Client: Which surface of the Fretibacterium Veg protein does this antibody Fv cover?

Target: MPRTLTSIKNEINSYKGRLVRCRTSKGRNRTEEREGILLDVYPKLFTVYDESISSTVSFSYAEILTREVELEVLS

Starting Fv: VH: QVQLVETGGGLVQPGGSLRLSCEASEITISKNIMTWVRQAPGKGLEWVSLIVSDTFSDLSDSLKGRFTVSRDNSKNTMNLEMNSLRAGDTAVYYCARLGFRRHFRMDVWGQGTTVTVSS VL: AIQLTQSPSSLSASVGDRVTITCQATHDISYALNWYQQKPGKAPKLLIYDASNLQTGVPSRFSGSGFGTTFTFTISSLQPEDIATYFCHQGVTYNGIFGPGTKVEIK

This is the structural model for those sequences.
């Protein structure tokens, strides 16, 4: 699926206020998962509130494009 | 037992201001997502605002610019500052905790505080 | 934006009757639909979350079902203390709206 940074940002913006899951690749066969609320969309990054640490984590659209981060809408 | 108690309601003239407070017991406001919901007399429930963290809050579009939500973690309170009040702001104001396992729901409610805007 | 409707807007029933309230959403919300009870002069209380899950401490005569756009709320045997207005609420976003409410009275 051909995607651009702009199309990814637009898709992410449509998920503002929803629950999401973010999978981050940490190398071969290692992933981390976070679940939280998609809060803000900025020019190059978006933020997710992670309940488990009571804190906000940032992800770039570039990380989505390269599949270093995969995002799933849960709600 | 978990309790939320709202204070600060009262009678105010149009154009006036009020500050509502929600004090929590047996839950920590800074570790929870807290909301304001209002109900005009004889009407349904309307989402007003929430505060997620010290750096993120949101308000209903029609209230942006007039209302501000904040929290004081040392007092375990959430606050709603209401300015430029209008007759249409007359309502019972509830604070509630927003639960969000899989989907959102308001699982703990206060008993409300009444705001009356009248000349 | 997601809108919710409820039917009926009000109803009157006898003690012991089965009562059913319907909530309709304009968009598919999966099972992200909650039900609240508000007794006269009191705060709302969560009864049902995620369409069918009973909140802790809620009597088993209350139940809910549905998926997608159509949801039902049922009181299997109406009791005098169930006089209230019942609201559905969409839980897709943190600022989800409430339905207009259904007022339940005893004949």

Consultant: Mainly a strand surface where Leu19, Ile37, Leu39 and Tyr49 form a hydrophobic patch, bordered by Gly17, Arg18, Asp40, Glu51 and the terminal Ser75. Every structure and binding outcome here is computed, with nothing measured. Numbering runs sequentially along each chain; binder residues are marked VH or VL, and the rest are the target's.

Client: What does VH Ser53Thr/VL Val92Trp do? VH Ser53 has no steady contact; VL Val92 lies against Arg18 and makes a backbone hydrogen bond with Ser75.

Consultant: The modelled interface improves, and this becomes the parent. VH Thr53 reaches Tyr49, while VL Trp92 touches Arg18 and Ser75, its backbone now bonding to Arg18. VH His103 and VL Ser30 gain hydrogen bonds to Ser75's backbone. Both larger side chains probably fill unused space.

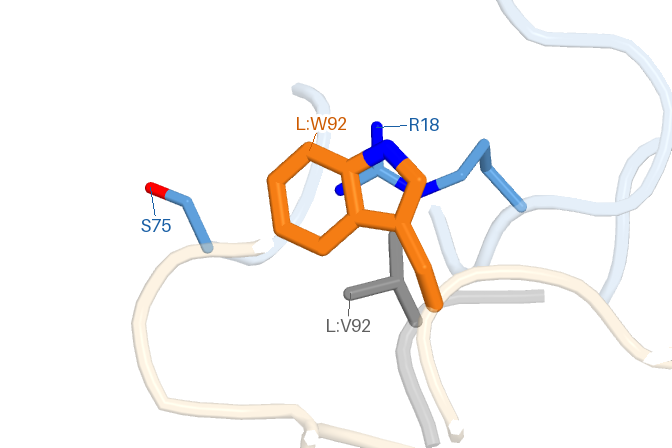
VL Val92Trp beside Arg18 and Ser75, with old side chains gray, new ones orange and target residues blue. The close-ups each come from a single predicted structure, whose polar contacts are dashed; the text counts only contacts that most of the models share.

Client: And VH Val52Phe/Thr53Ala/VL Tyr94Leu? The VH pair touches Tyr49, VH Val52 also Leu39; VL Tyr94 covers Gly17, Ile37 and Leu39.

Consultant: Predicted affinity decreases sharply. VL Leu94 keeps the backbone hydrogen bond to Gly17 but loses Leu39. VH Phe52 adds Ile37, yet three unchanged VH residues lose contacts, suggesting its bulk disturbs the fit.

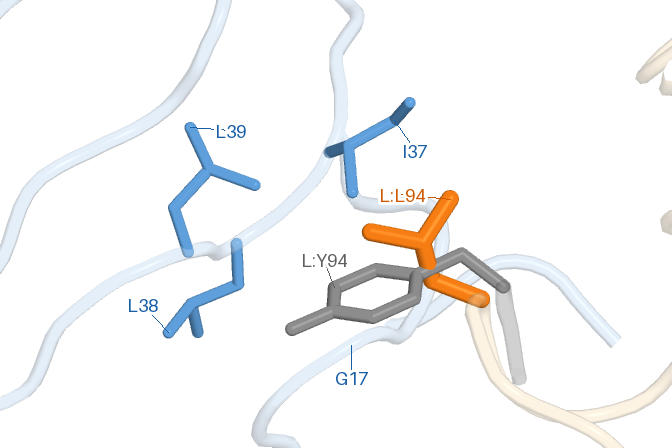
VL Tyr94Leu with Gly17, Ile37 and Leu39.

Client: VH Phe56Ile/Phe100Leu/Arg102Lys? VH Phe56 rests on Leu39 and Asp40, VH Phe100 spans Leu19, Ile37, Tyr49 and Glu51, and VH Arg102 grazes Leu19 and Leu74.

Consultant: The predicted effect is strongly negative. VH Ile56 retains only Leu39, VH Leu100 only Ile37, and VH Lys102 stays peripheral. Branched side chains apparently cover less than the rings.

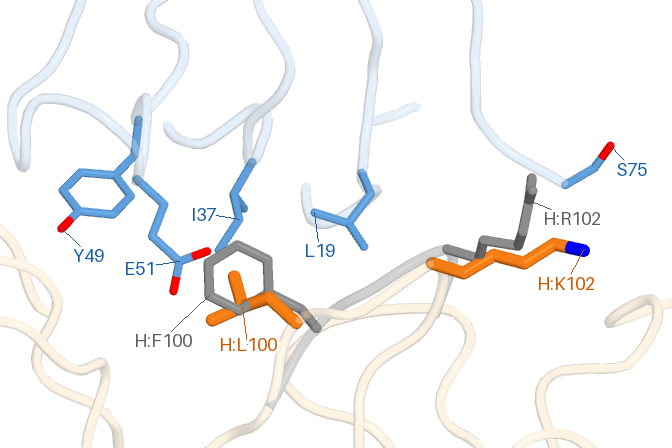
VH Phe100Leu/Arg102Lys near Leu19, Ile37, Tyr49 and Ser75.

Client: Consider VH Phe104Trp/VL Trp92Glu. VH Phe104 sits on Leu19 and Ile37, VL Trp92 on Arg18 and Ser75.

Consultant: It is far less likely to bind, by the model, with no reliable placement. Glutamate could pair with arginine, but it gives up a broad ring, and VH Trp104 may be too large.

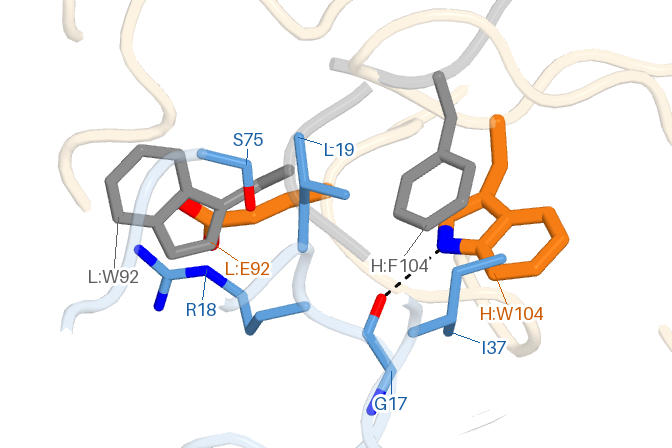
VH Phe104Trp/VL Trp92Glu with Arg18, Leu19, Ile37 and Ser75.

Client: VH Arg102Ser/VL Ser30Glu? VH Arg102 skims Leu19 and Leu74; VL Ser30 hydrogen-bonds to Ser75's backbone.

Consultant: The modelled interface deteriorates badly, and its geometry becomes uncertain. Removing a positive charge and adding a negative one near the target's terminal carboxylate may be unfavorable.

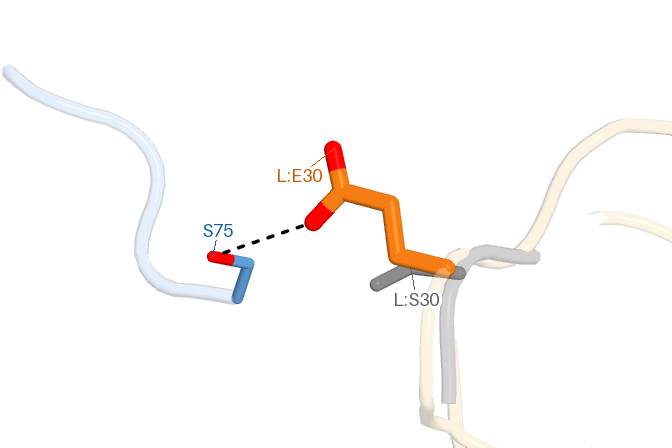
VL Ser30Glu beside Ser75.

Client: What about VL Ser30Tyr/Trp92Phe/Tyr94Asp? The first two contact Ser75, VL Trp92 also Arg18, and VL Tyr94 reaches Gly17, Ile37 and Leu39.

Consultant: Predicted affinity decreases steeply, and no dependable arrangement emerges. Aspartate against hydrophobic residues is one plausible cost among the three changes.

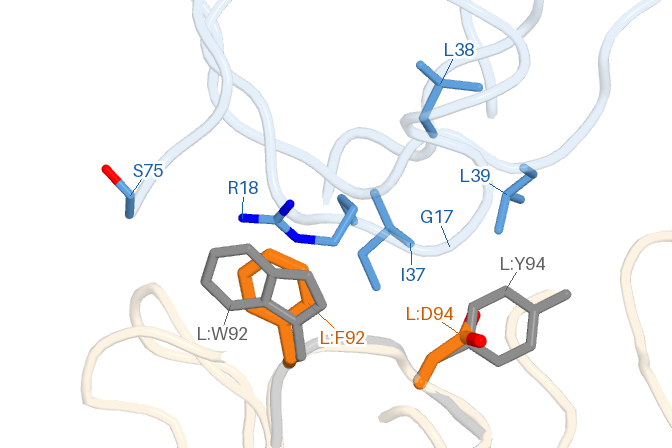
VL Trp92Phe/Tyr94Asp overlaid on the parent's pose, near Gly17, Arg18 and Ile37.

Client: VH Thr28Ser/Ile33Val/His103Met? VH Thr28 has no stable contact, VH Ile33 touches Tyr49, and VH His103 lies against Ser75, hydrogen-bonding to its backbone.

Consultant: This is more likely to bind, by the model, and becomes the parent. VH Ser28 stays free, VH Val33 keeps Tyr49, and VH Met103 keeps Ser75 without the hydrogen bond. VH Phe104 gains Arg18. Flexible methionine may let the loop settle, though its contribution isn't isolated.

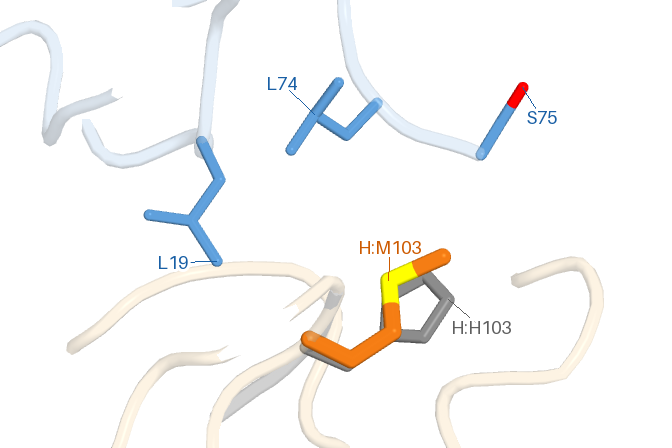
VH His103Met with Leu19, Leu74 and Ser75.

Client: How does VH Asn32Arg/Phe104Gln fare? VH Asn32 brushes Glu51; VH Phe104 covers Arg18, Leu19 and Ile37.

Consultant: The predicted effect is heavily negative. VH Gln104 hydrogen-bonds to Gly17's backbone and keeps Leu19, but loses Arg18 and Ile37. VH Arg32 only grazes Tyr49 and Glu51. The new bond probably cannot repay the lost packing.

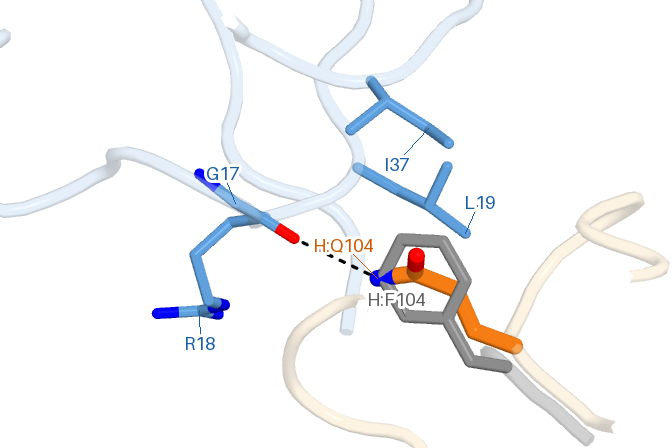
VH Phe104Gln among Gly17, Arg18, Leu19 and Ile37.

Client: VH Thr53Tyr/Phe100Lys/VL Tyr94Gly? VH Thr53 touches Tyr49, VH Phe100 spans Leu19, Ile37, Tyr49 and Glu51, and VL Tyr94 meets Gly17 and Ile37.

Consultant: The modelled interface deteriorates severely, leaving no trustworthy pose. Stripping two rings from around Ile37 likely costs more than lysine could gain near Glu51.

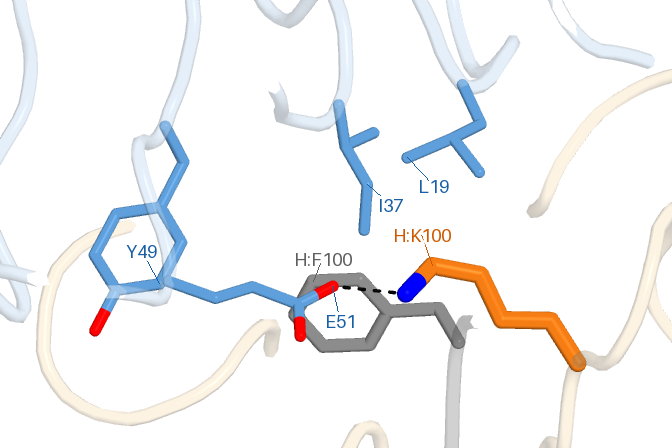
VH Phe100Lys with Leu19, Ile37, Tyr49 and Glu51.

Client: VH Ser30Asp/Lys31Val/VL Tyr94His? Both VH residues brush Ser54, VH Lys31 also Tyr49 and Glu51; VL Tyr94 lies on Gly17 and Ile37.

Consultant: It is much less likely to bind, by the model, and its position is unresolved. Histidine offers less hydrophobic surface, and the VH changes shift the charge unfavorably for nearby Glu51; either could matter.

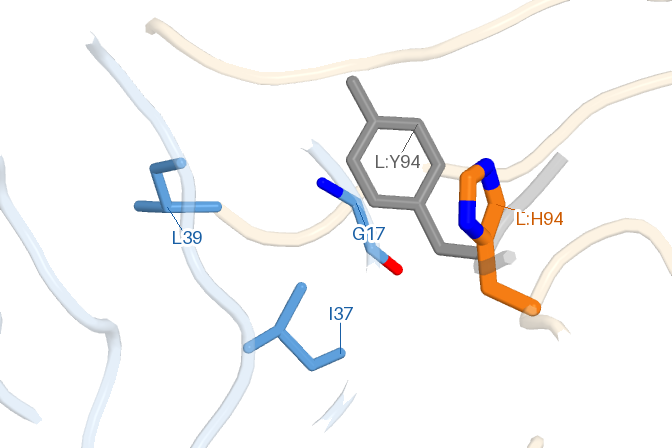
VL Tyr94His near Gly17, Ile37 and Leu39.

Client: Take VH Phe100Tyr/Phe104Trp. Both original rings contact Leu19 and Ile37.

Consultant: Predicted affinity decreases greatly, with no convincing complex. Aromatic character alone seems insufficient: the added hydroxyl or larger ring may crowd the patch.

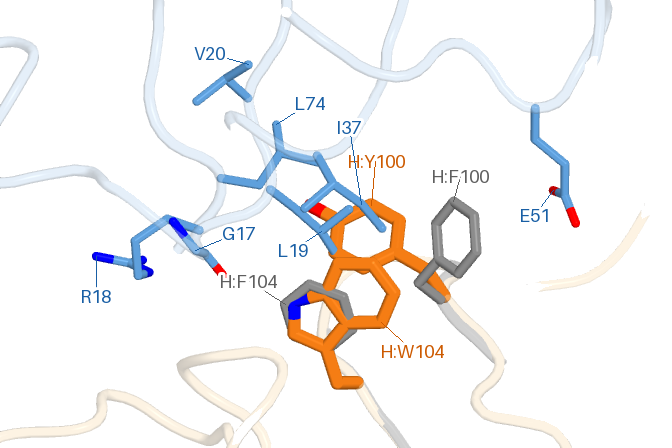
VH Phe100Tyr/Phe104Trp superposed on the parent's pose, around Leu19, Ile37 and Glu51.

Client: VH Asn32Gln/Phe56Tyr/Phe104Leu? VH Asn32 grazes Glu51, VH Phe56 meets Leu39 and Asp40, and VH Phe104 covers Arg18, Leu19 and Ile37.

Consultant: The predicted effect is negative. VH Gln32 has no steady contact, while VH Tyr56 keeps both partners. VH Leu104 holds Leu19 and Ile37 but misses Arg18, so it probably preserves only part of the ring's role.

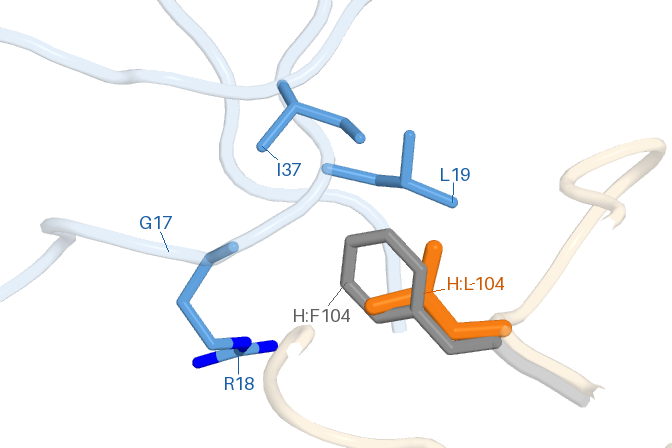
VH Phe104Leu with Arg18, Leu19 and Ile37.

Client: What comes of VH Val33Arg/Phe56Tyr/VL Trp92Tyr? The parent's residues touch Tyr49, Leu39 with Asp40, and Arg18 with Ser75, respectively.

Consultant: The modelled interface deteriorates markedly, and the docking is uncertain. A long, charged arginine may not fit valine's place, and VL Tyr92 offers Arg18 a smaller ring.

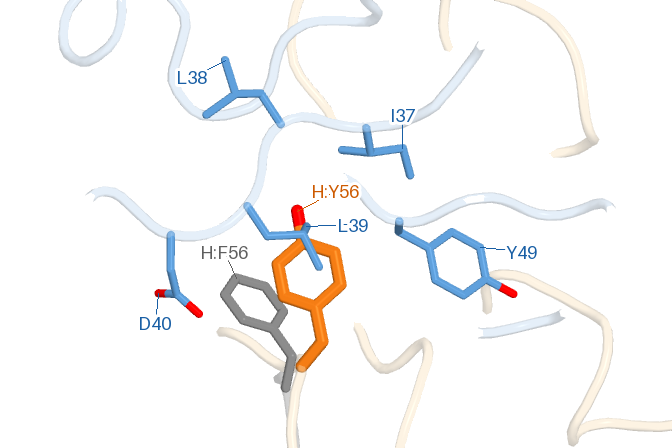
VH Phe56Tyr laid onto the parent's pose, near Leu39 and Asp40.

Client: VH Lys31Tyr/Val33Trp/VL Ser30Leu? VH Lys31 skims Tyr49, Glu51 and Ser54, VH Val33 rests on Tyr49, and VL Ser30 brushes Ser75.

Consultant: By the model, this is far less likely to bind, and no clear pose results. Two bulky rings near Tyr49 could cause crowding.

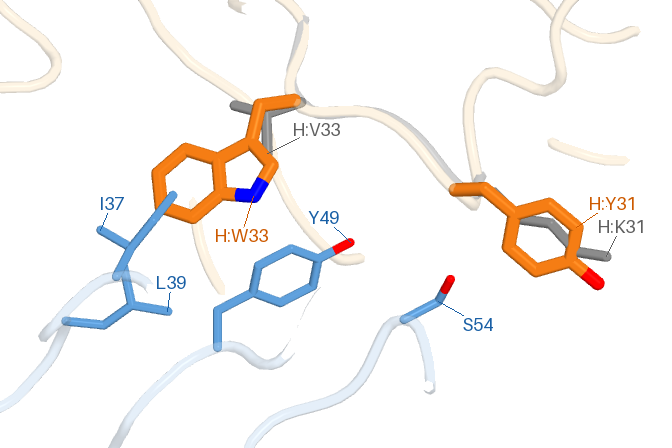
VH Lys31Tyr/Val33Trp overlaid on the parent's pose, beside Tyr49 and Ser54.

Client: And VH Phe100Asn/Arg102Met/Met103Asn? VH Phe100 spans Leu19, Ile37, Tyr49 and Glu51, VH Arg102 grazes Leu19 and Leu74, and VH Met103 contacts Ser75.

Consultant: Predicted affinity decreases substantially. VH Asn100 keeps Leu19 and hydrogen-bonds to Glu51, but loses Ile37 and Tyr49; the other two make only glancing contact. Again, a polar bond seems a poor trade for packing.

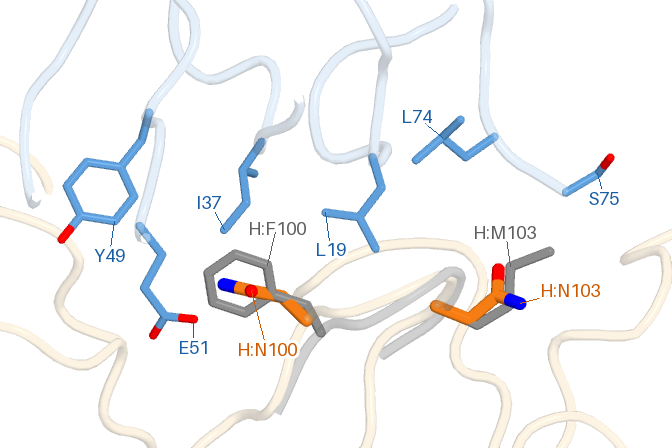
VH Phe100Asn/Met103Asn with Leu19, Glu51 and Ser75.

Client: VH Arg102Lys/VL Thr93Leu/Tyr94Asp? VH Arg102 skims Leu19 and Leu74. Both VL residues touch Gly17, with VL Thr93 also on Arg18 and VL Tyr94 on Ile37.

Consultant: The predicted effect is strongly negative, and the placement unreliable. Putting a charge against Ile37 is again a plausible cause, though not an isolated one.

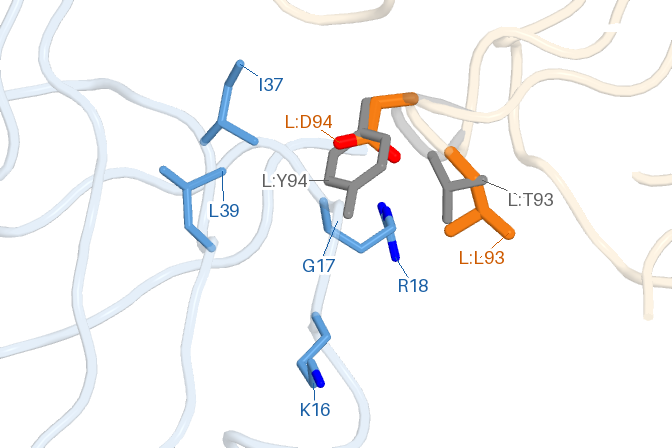
VL Thr93Leu/Tyr94Asp superposed on the parent's pose, near Gly17, Arg18 and Ile37.

Client: What happens with VH Val33Pro/Met103Leu? The old residues contact Tyr49 and Ser75, respectively.

Consultant: The modelled interface deteriorates. Both contacts persist, so they don't explain the result; proline may constrain the backbone, or leucine fit less well.

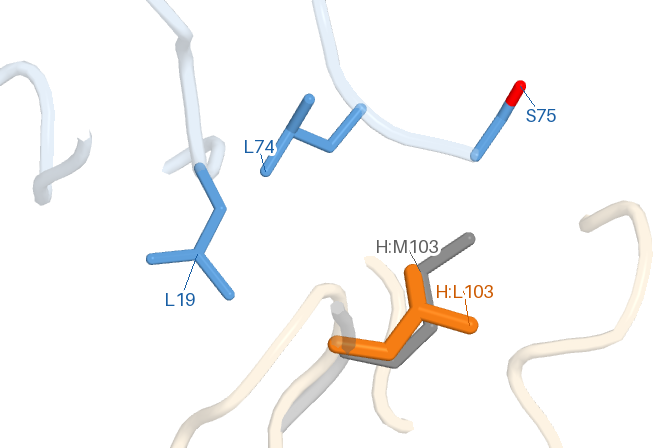
VH Met103Leu with Leu19, Leu74 and Ser75.

Client: VH Phe56Tyr/Gly99Thr/Arg105Tyr? VH Phe56 lies on Leu39 and Asp40; the others have no steady contact.

Consultant: Predicted affinity increases, making this the parent. VH Tyr56 keeps both partners, VH Thr99 brushes Glu51, and VH Tyr105 has no stable contact. VH Phe100 loses Ile37 and Tyr49, and VL Thr93 loses Gly17, so contacts hardly explain the gain. Perhaps the changes flanking CDR-H3 steady that loop.

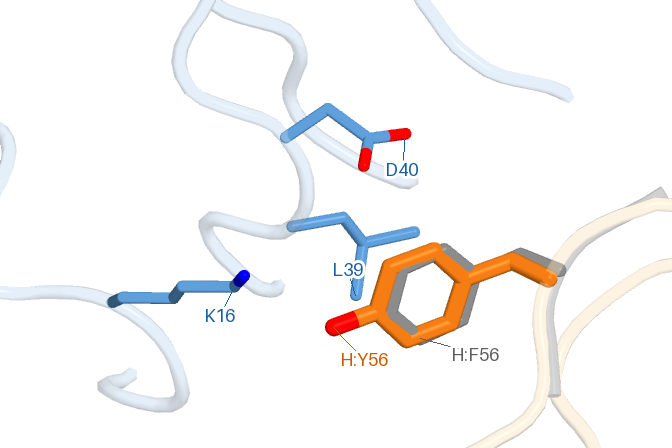
VH Phe56Tyr with Lys16, Leu39 and Asp40.

Client: Which design is best overall?

Consultant: That one, carrying the changes from rounds one, seven and eighteen. Its modelled interface is confident and greatly improved over the start.

Final Fv: VH: QVQLVETGGGLVQPGGSLRLSCEASEISISKNVMTWVRQAPGKGLEWVSLIVTDTYSDLSDSLKGRFTVSRDNSKNTMNLEMNSLRAGDTAVYYCARLTFRRMFYMDVWGQGTTVTVSS VL: AIQLTQSPSSLSASVGDRVTITCQATHDISYALNWYQQKPGKAPKLLIYDASNLQTGVPSRFSGSGFGTTFTFTISSLQPEDIATYFCHQGWTYNGIFGPGTKVEIK

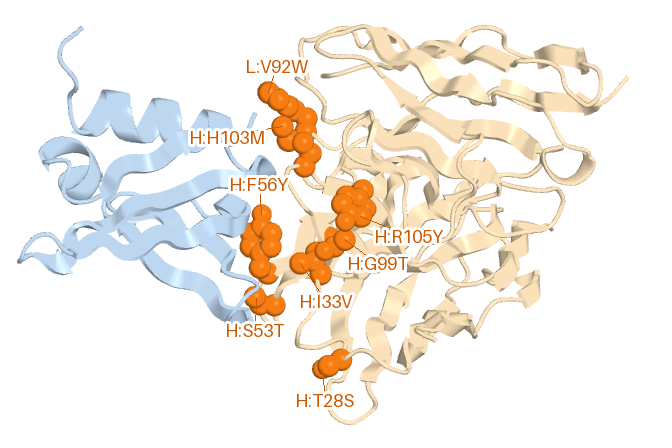
The final complex, target pale blue and binder pale orange, with side chains differing from the start as orange spheres.

Client: So what does this target want from a binder?

Consultant: The predictions favor rings over its hydrophobic patch: VH Phe100 on Leu19, VH Phe104 on Arg18, Leu19 and Ile37, and VH Tyr56 on Leu39 and Asp40. VL Trp92 and VL Tyr94 add packing and backbone hydrogen bonds to Arg18 and Gly17, respectively. Tyr49 suits the compact VH Val33, Val52 and Thr53. At the target's terminus, VH Met103 and VL Ser30 supply packing, and VH Arg102 hydrogen-bonds to Ser75's backbone.

They disfavor polar or charged replacements for the central rings, enlarging VH Phe104, bulk around Tyr49, and negative charge near Ser75. Since every round combines changes, each single-position preference remains an inference.